Engineer: A phenylalanine juts from a helix of our target, a non-specific serine/threonine protein kinase from Bilateria, into the site where a 65-residue minibinder sits.

Target: MPASVKAGSLKDPDVAELFFKEDPEKLFSDLREIGHGSFGAVYFARDVRTNEVVAIKKMSYSGKQSNEKWQDIIKEVKFLQRIRHPNSIEYKGCYLREHTAWVSGMFSCSSLPDDLLP

Starting binder: DDDDEDDDEDEDFLASILFFLIAAMIIKMLRRGVSSSRIIKAVKDFYKYVVKKFKEFAKEDDEDN

A model of the two together, with the target as the first chain:
Amino acid sequence: MPASVKAGSLKDPDVAELFFKEDPEKLFSDLREIGHGSFGAVYFARDVRTNEVVAIKKMSYSGKQSNEKWQDIIKEVKFLQRIRHPNSIEYKGCYLREHTAWVSGMFSCSSLPDDLLP
Amino acid sequence: DDDDEDDDEDEDFLASILFFLIAAMIIKMLRRGVSSSRIIKAVKDFYKYVVKKFKEFAKEDDEDN
């Protein structure tokens, strides 16, 4: 049985590599919630290094049903990595902090590098 | 025989993902100066794409059964 079933477990290398080790609170500031539900909450935030506005999704896996929440987080991150629409996905980052997963997304309008534009 | 409420959890999961991705998409397009009508069309197209990919993703987990 894969050990990744336990909430917060990074024993499975395929799960562990989904998450960056950096502290997301140091990377993103000015979080402003734009929606929430049973899954967690979505925010706009500012990337501290680039000053760009990004979307952040926070998903808690603490408390009741934590193992199920953790599995849902893993499935979501794996699904997001499969999104390869030519004009839609440029960057994704996923981070863990204090029983919360932070997923950062920045939408791209190009499937090719900028050097192919005029 | 058509009692097939099989994935309420998937609907919540998909809605959450769609909200997140679409929010990121709209922000980027607004900052690029894309017109509202183009943003709406792009969002509709992306929505359909994500829903399709999610159904494919769920099928792979079932192995065609």

Analyst: That is the target's F79, which both binder helices touch. Helix 1 also crosses the target's strands, while helix 2 reaches its loop around H85. Every structure here is modeled, and every verdict on binding is a prediction drawn from that modeled interface.

Engineer: What do the binder mutations F13V and K41R do?

Analyst: The calculation has no clear preference. On helix 1, the smaller V13 keeps the ring's contacts with target K75 and E76 and adds D72. Position 41, on helix 2, has no lasting contact either way. The start remains the working design.

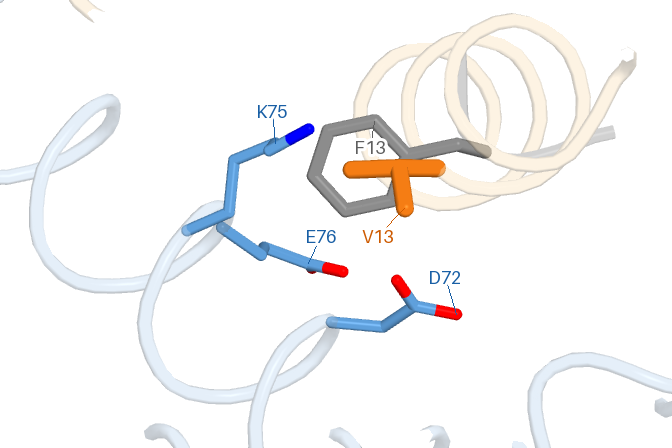
F13V beside target D72, K75 and E76, with the old side chain gray, the new one orange and target residues blue. Only one of the repeated predictions is pictured each time, with dashes for its possible hydrogen bonds; only those that persist from model to model count as bonds in the text.

Engineer: And A24V, L30R and V34M?

Analyst: They are expected to hurt. Binder A24 only grazed the target, and L30 and the loop residue V34 had no steady partner. The mutant cannot be placed reliably, so contacts offer no explanation.

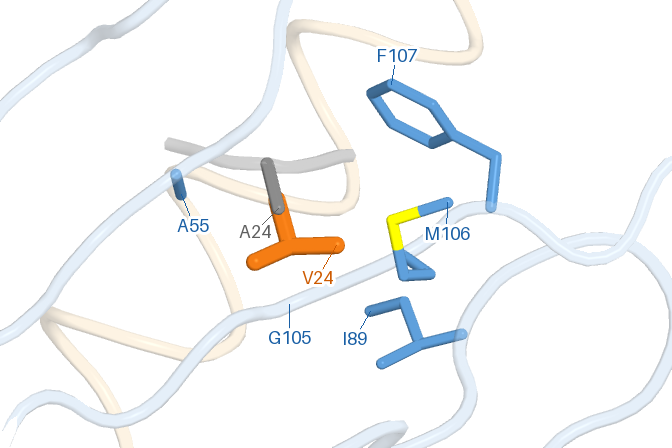
A24V near target A55, I89 and F107.

Engineer: How about K28E with F46L?

Analyst: By the model, binding is about as likely. Position 28 lies against target F107 with either charge. F46 rested on target H85 and S88, whereas leucine just brushes S88.

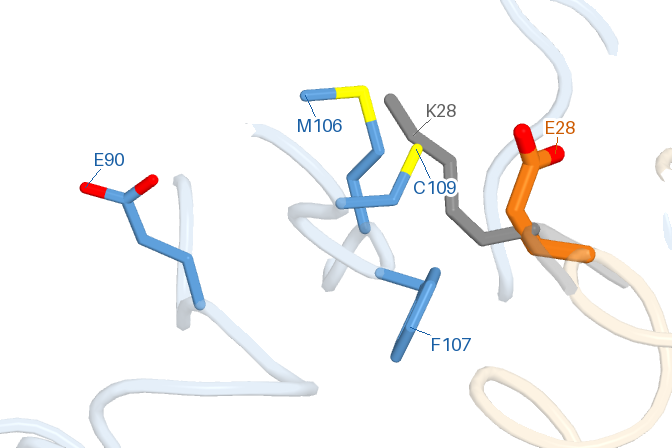
K28E with target E90, M106 and F107.

Engineer: Suppose K28E comes with F19D.

Analyst: Little change is expected. E28 still meets target F107, while aspartate gives up the F19 ring's contacts with target I34, G35 and V42. The contacts don't show why that loss is tolerated.

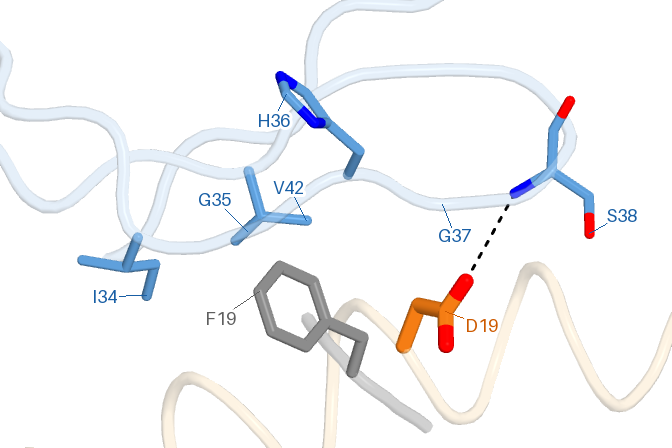
F19D near target I34, G35 and V42.

Engineer: What of F13Y and F19M?

Analyst: The calculation disfavors them. The original rings lay on the target's helix and strands, respectively, but the mutant's placement is too uncertain to blame either mutation.

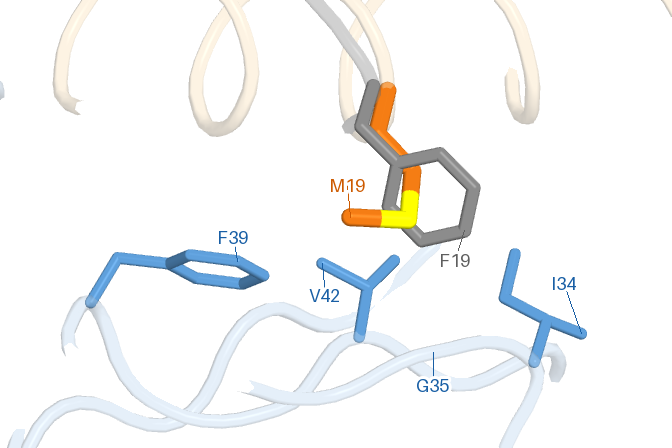
F19M among target I34, G35, F39 and V42.

Engineer: What if F13V, A24V and F46L are combined?

Analyst: That mutant is far more likely to bind, by the model, and becomes the working design. Where alanine hardly reached, V24 nestles among target F44, A55, I89 and F107. V13 adds target D72, and L46 keeps H85. The binder shifts, and its S16 gains a hydrogen bond to target E76. Trimming two rings while filling a hydrophobic hollow may seat the helices better, though no mutation is isolated.

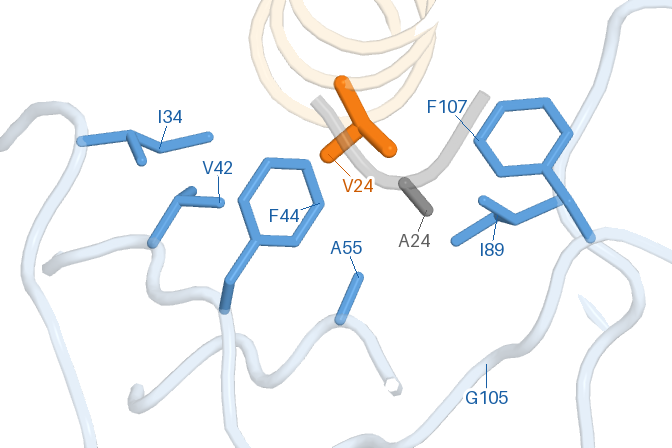
A24V amid target F44, A55, I89 and F107.

Engineer: From there, what do M25L and K28E do?

Analyst: They are expected to hurt. On helix 1, position 25 trades target N87 for F107, and position 28 keeps F107 but loses L112. Binder F20 also slips off target L80 and I89, suggesting looser hydrophobic packing.

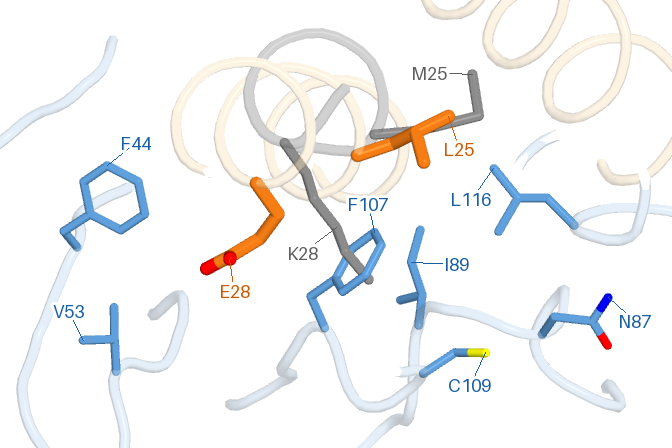
K28E and M25L near target N87, F107 and L116.

Engineer: And D12R with K53E?

Analyst: The calculation favors the pair, and both are carried forward. D12 had no steady partner, but R12 forms a salt bridge with target D72. On helix 2, E53 stays against target F79 and adds a bridge to R82. Each reversal complements a nearby target charge, so either or both may contribute.

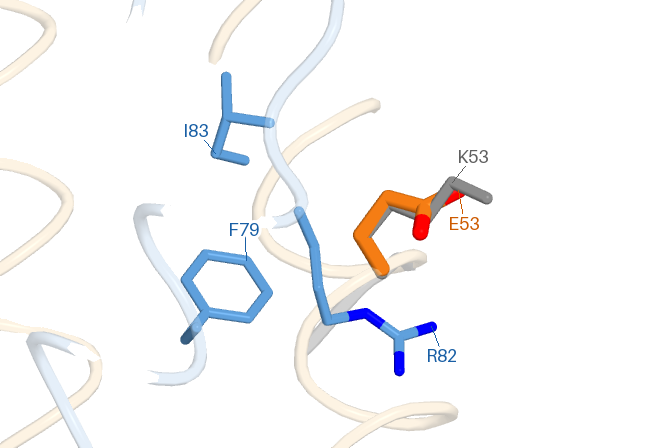
K53E beside target F79, R82 and I83.

Engineer: How do V24W and D61A fare?

Analyst: Binding is less likely, by the model. Tryptophan keeps valine's partners and extends to target I34, V42 and Y43, while A61 drops a faint contact with target K75. The ring may be too bulky despite touching more, or the lost charge may matter.

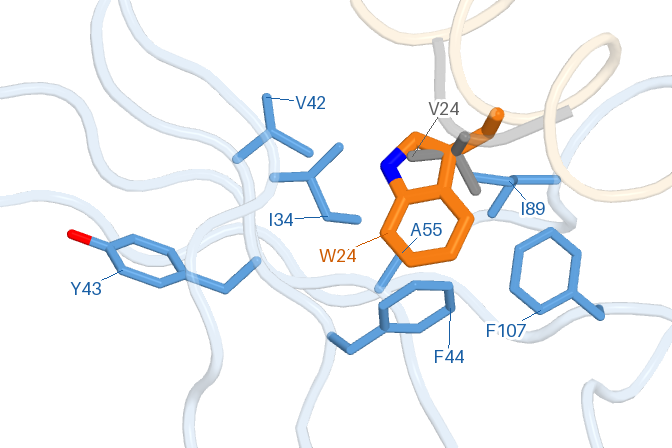
V24W among target I34, V42, Y43, F44 and F107.

Engineer: What about S16K and I17N?

Analyst: They are disfavored by the calculation. K16 keeps the backbone hydrogen bond to target K57 but loses serine's other bonds to K57 and E76. N17 puts a polar amide against the target's greasy F79 and L80. Either could be costly.

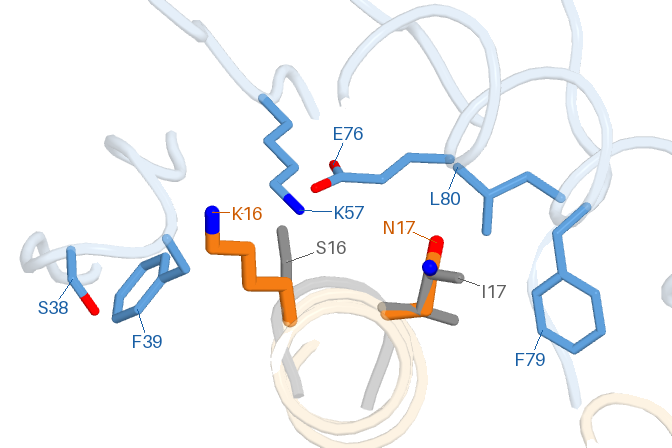
S16K and I17N with target F39, K57, E76 and F79.

Engineer: And E9K plus K28I?

Analyst: They are expected neither to help nor to hurt. K9 moves to target Q71, escaping repulsion from D72 but surrendering a salt bridge with K75. I28 adds target F44, L112 and L116 to lysine's F107 contact. The working design stands.

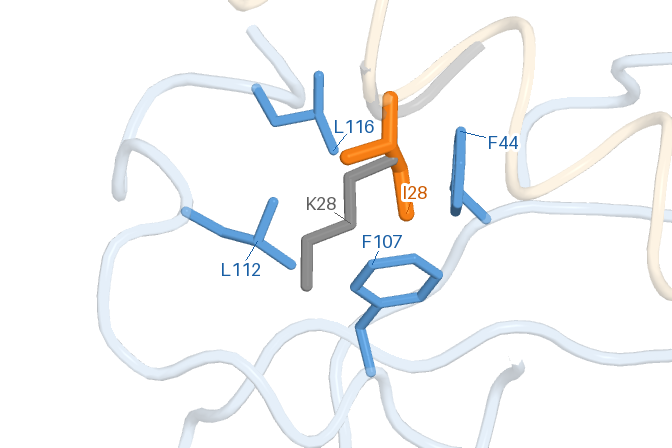
K28I beside target F44, F107, L112 and L116.

Engineer: What happens with R12N and S16Y?

Analyst: The model makes this mutant less likely to bind. N12 loses the bridge to target D72. Y16 still meets target F39 but, like lysine, keeps only the backbone hydrogen bond to K57. Both results suggest that this spot suits a small polar side chain, though neither isolates it.

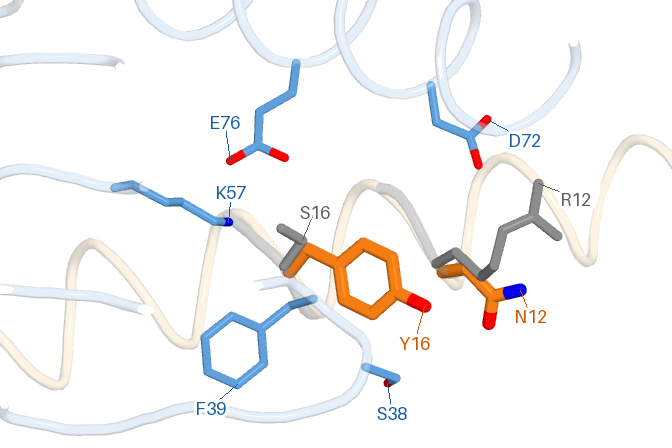
S16Y and R12N near target F39, K57, D72 and E76.

Engineer: How about I17H and M25Y?

Analyst: They are expected to hurt badly. H17 keeps isoleucine's contacts with target E76 and F79 and hydrogen-bonds to E76, while Y25 adds target F107 to N87. However, binder D10 loses its bridge to target K75, and binder V13 leaves D72 and K75. The larger rings may unseat that end of helix 1.

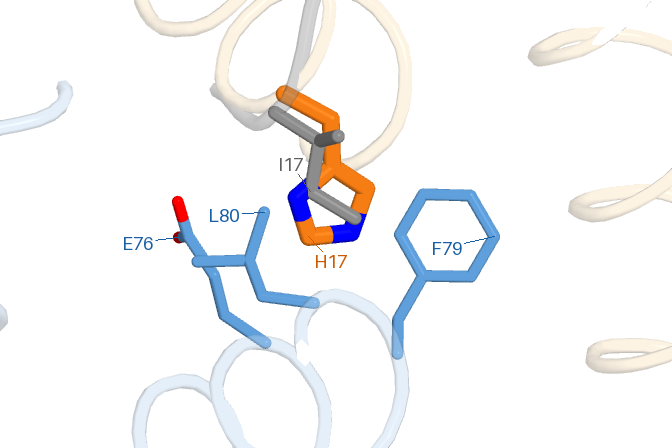
I17H with target E76, F79 and L80.

Engineer: And F20Q with E53F?

Analyst: The calculation strongly disfavors them. F20 sat among target V42, A55, K57, L80 and I89, and E53 paired with target R82. No dependable pose emerges, so it is only an inference that a polar group in that pocket, or the missing charge, does the harm.

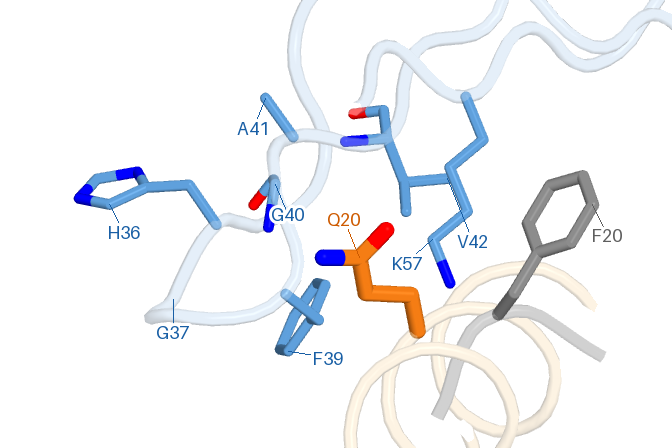
F20Q, laid onto the earlier design's pose, near target F39, V42 and K57.

Engineer: What do I27M and Y49F do?

Analyst: Predicted binding is about level. On helix 1, M27 adds target I34 to F44. On helix 2, F49 still lies along target I83, R84 and H85 without tyrosine's hydrogen bond to the R84 backbone, hinting that the hydroxyl is dispensable.

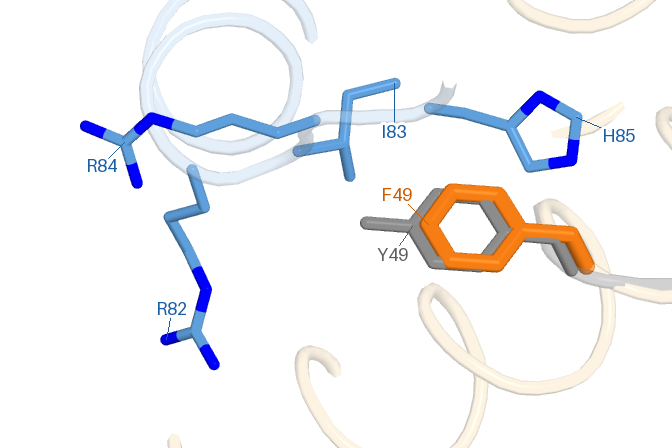
Y49F beside target I83, R84 and H85.

Engineer: And I27A with D61E?

Analyst: They are expected to help, and both join the working design. A27, though smaller, touches target I34 as well as F44. Position 61 swaps a glancing contact with target K75 for one with K78. Binder F19 gains target H36, and binder R12 rests against D72. Helix 1 may lie closer, but the M27 mutant also gained I34 and H36, so contacts don't settle the cause.

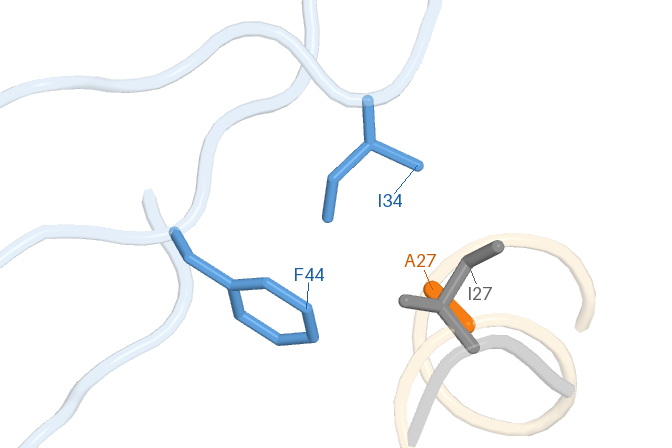
I27A next to target I34 and F44.

Engineer: What about K28A, R32K and F54L?

Analyst: This mutant is disfavored by the calculation. A28 and L54 still touch target F107 and F79, respectively, with smaller side chains. K32 loses arginine's salt bridge to target D114 and merely skims S110 and S111. The missing bridge or thinner packing could be responsible.

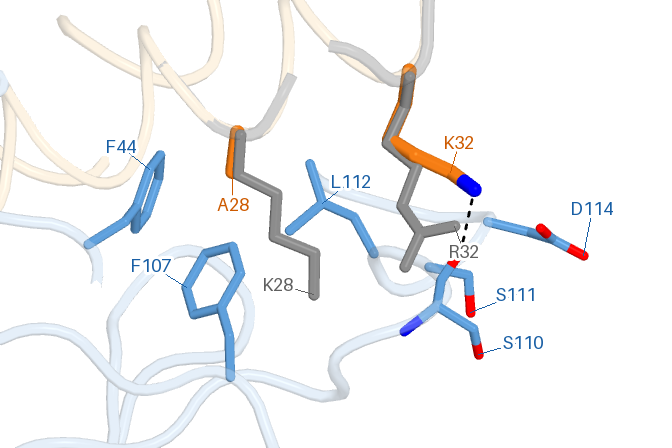
K28A and R32K near target F107, S110, S111 and D114.

Engineer: Which design comes out best overall?

Analyst: The one carrying D12R, F13V, A24V, I27A, F46L, K53E and D61E. By the model it is far more likely to bind than the start, and its interface is predicted with confidence.

Final binder: DDDDEDDDEDERVLASILFFLIAVMIAKMLRRGVSSSRIIKAVKDLYKYVVKEFKEFAKEEDEDN

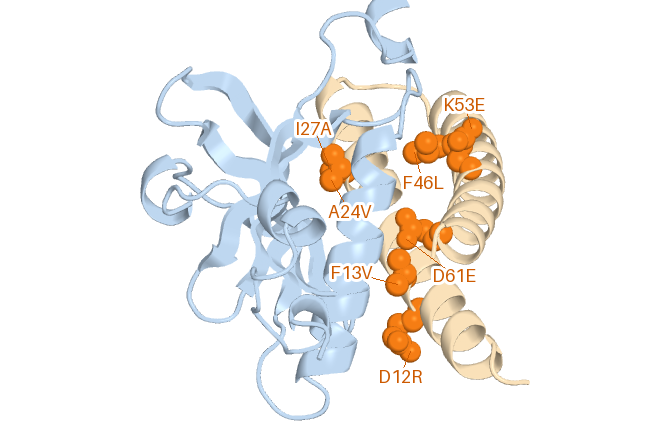
The whole final complex, with the target pale blue, the binder pale orange and side chains that differ from the start as orange spheres.

Engineer: So what does this target want from a binder?

Analyst: The predictions favor a hydrophobic center of well-fitted side chains. On helix 1, that means F20 in the pocket by target V42 and L80, modest valines at 13 and 24, and alanine at 27, with S16 supplying hydrogen bonds to target K57 and E76. Binder I17, V50, F54 and F57 surround target F79, while binder L46 and an aromatic ring at 49 meet the H85 loop.

Around the rim they favor complementary charges: binder R12 for target E68 and D72, binder E53 and E60 for R82, and binder R32 for D114. They disfavor mutants with bulk at 16 or 24, polar residues at 17 or 20, or broken bridges at 12, 32 or 53. Since the mutations came in groups, each single-position preference remains an inference.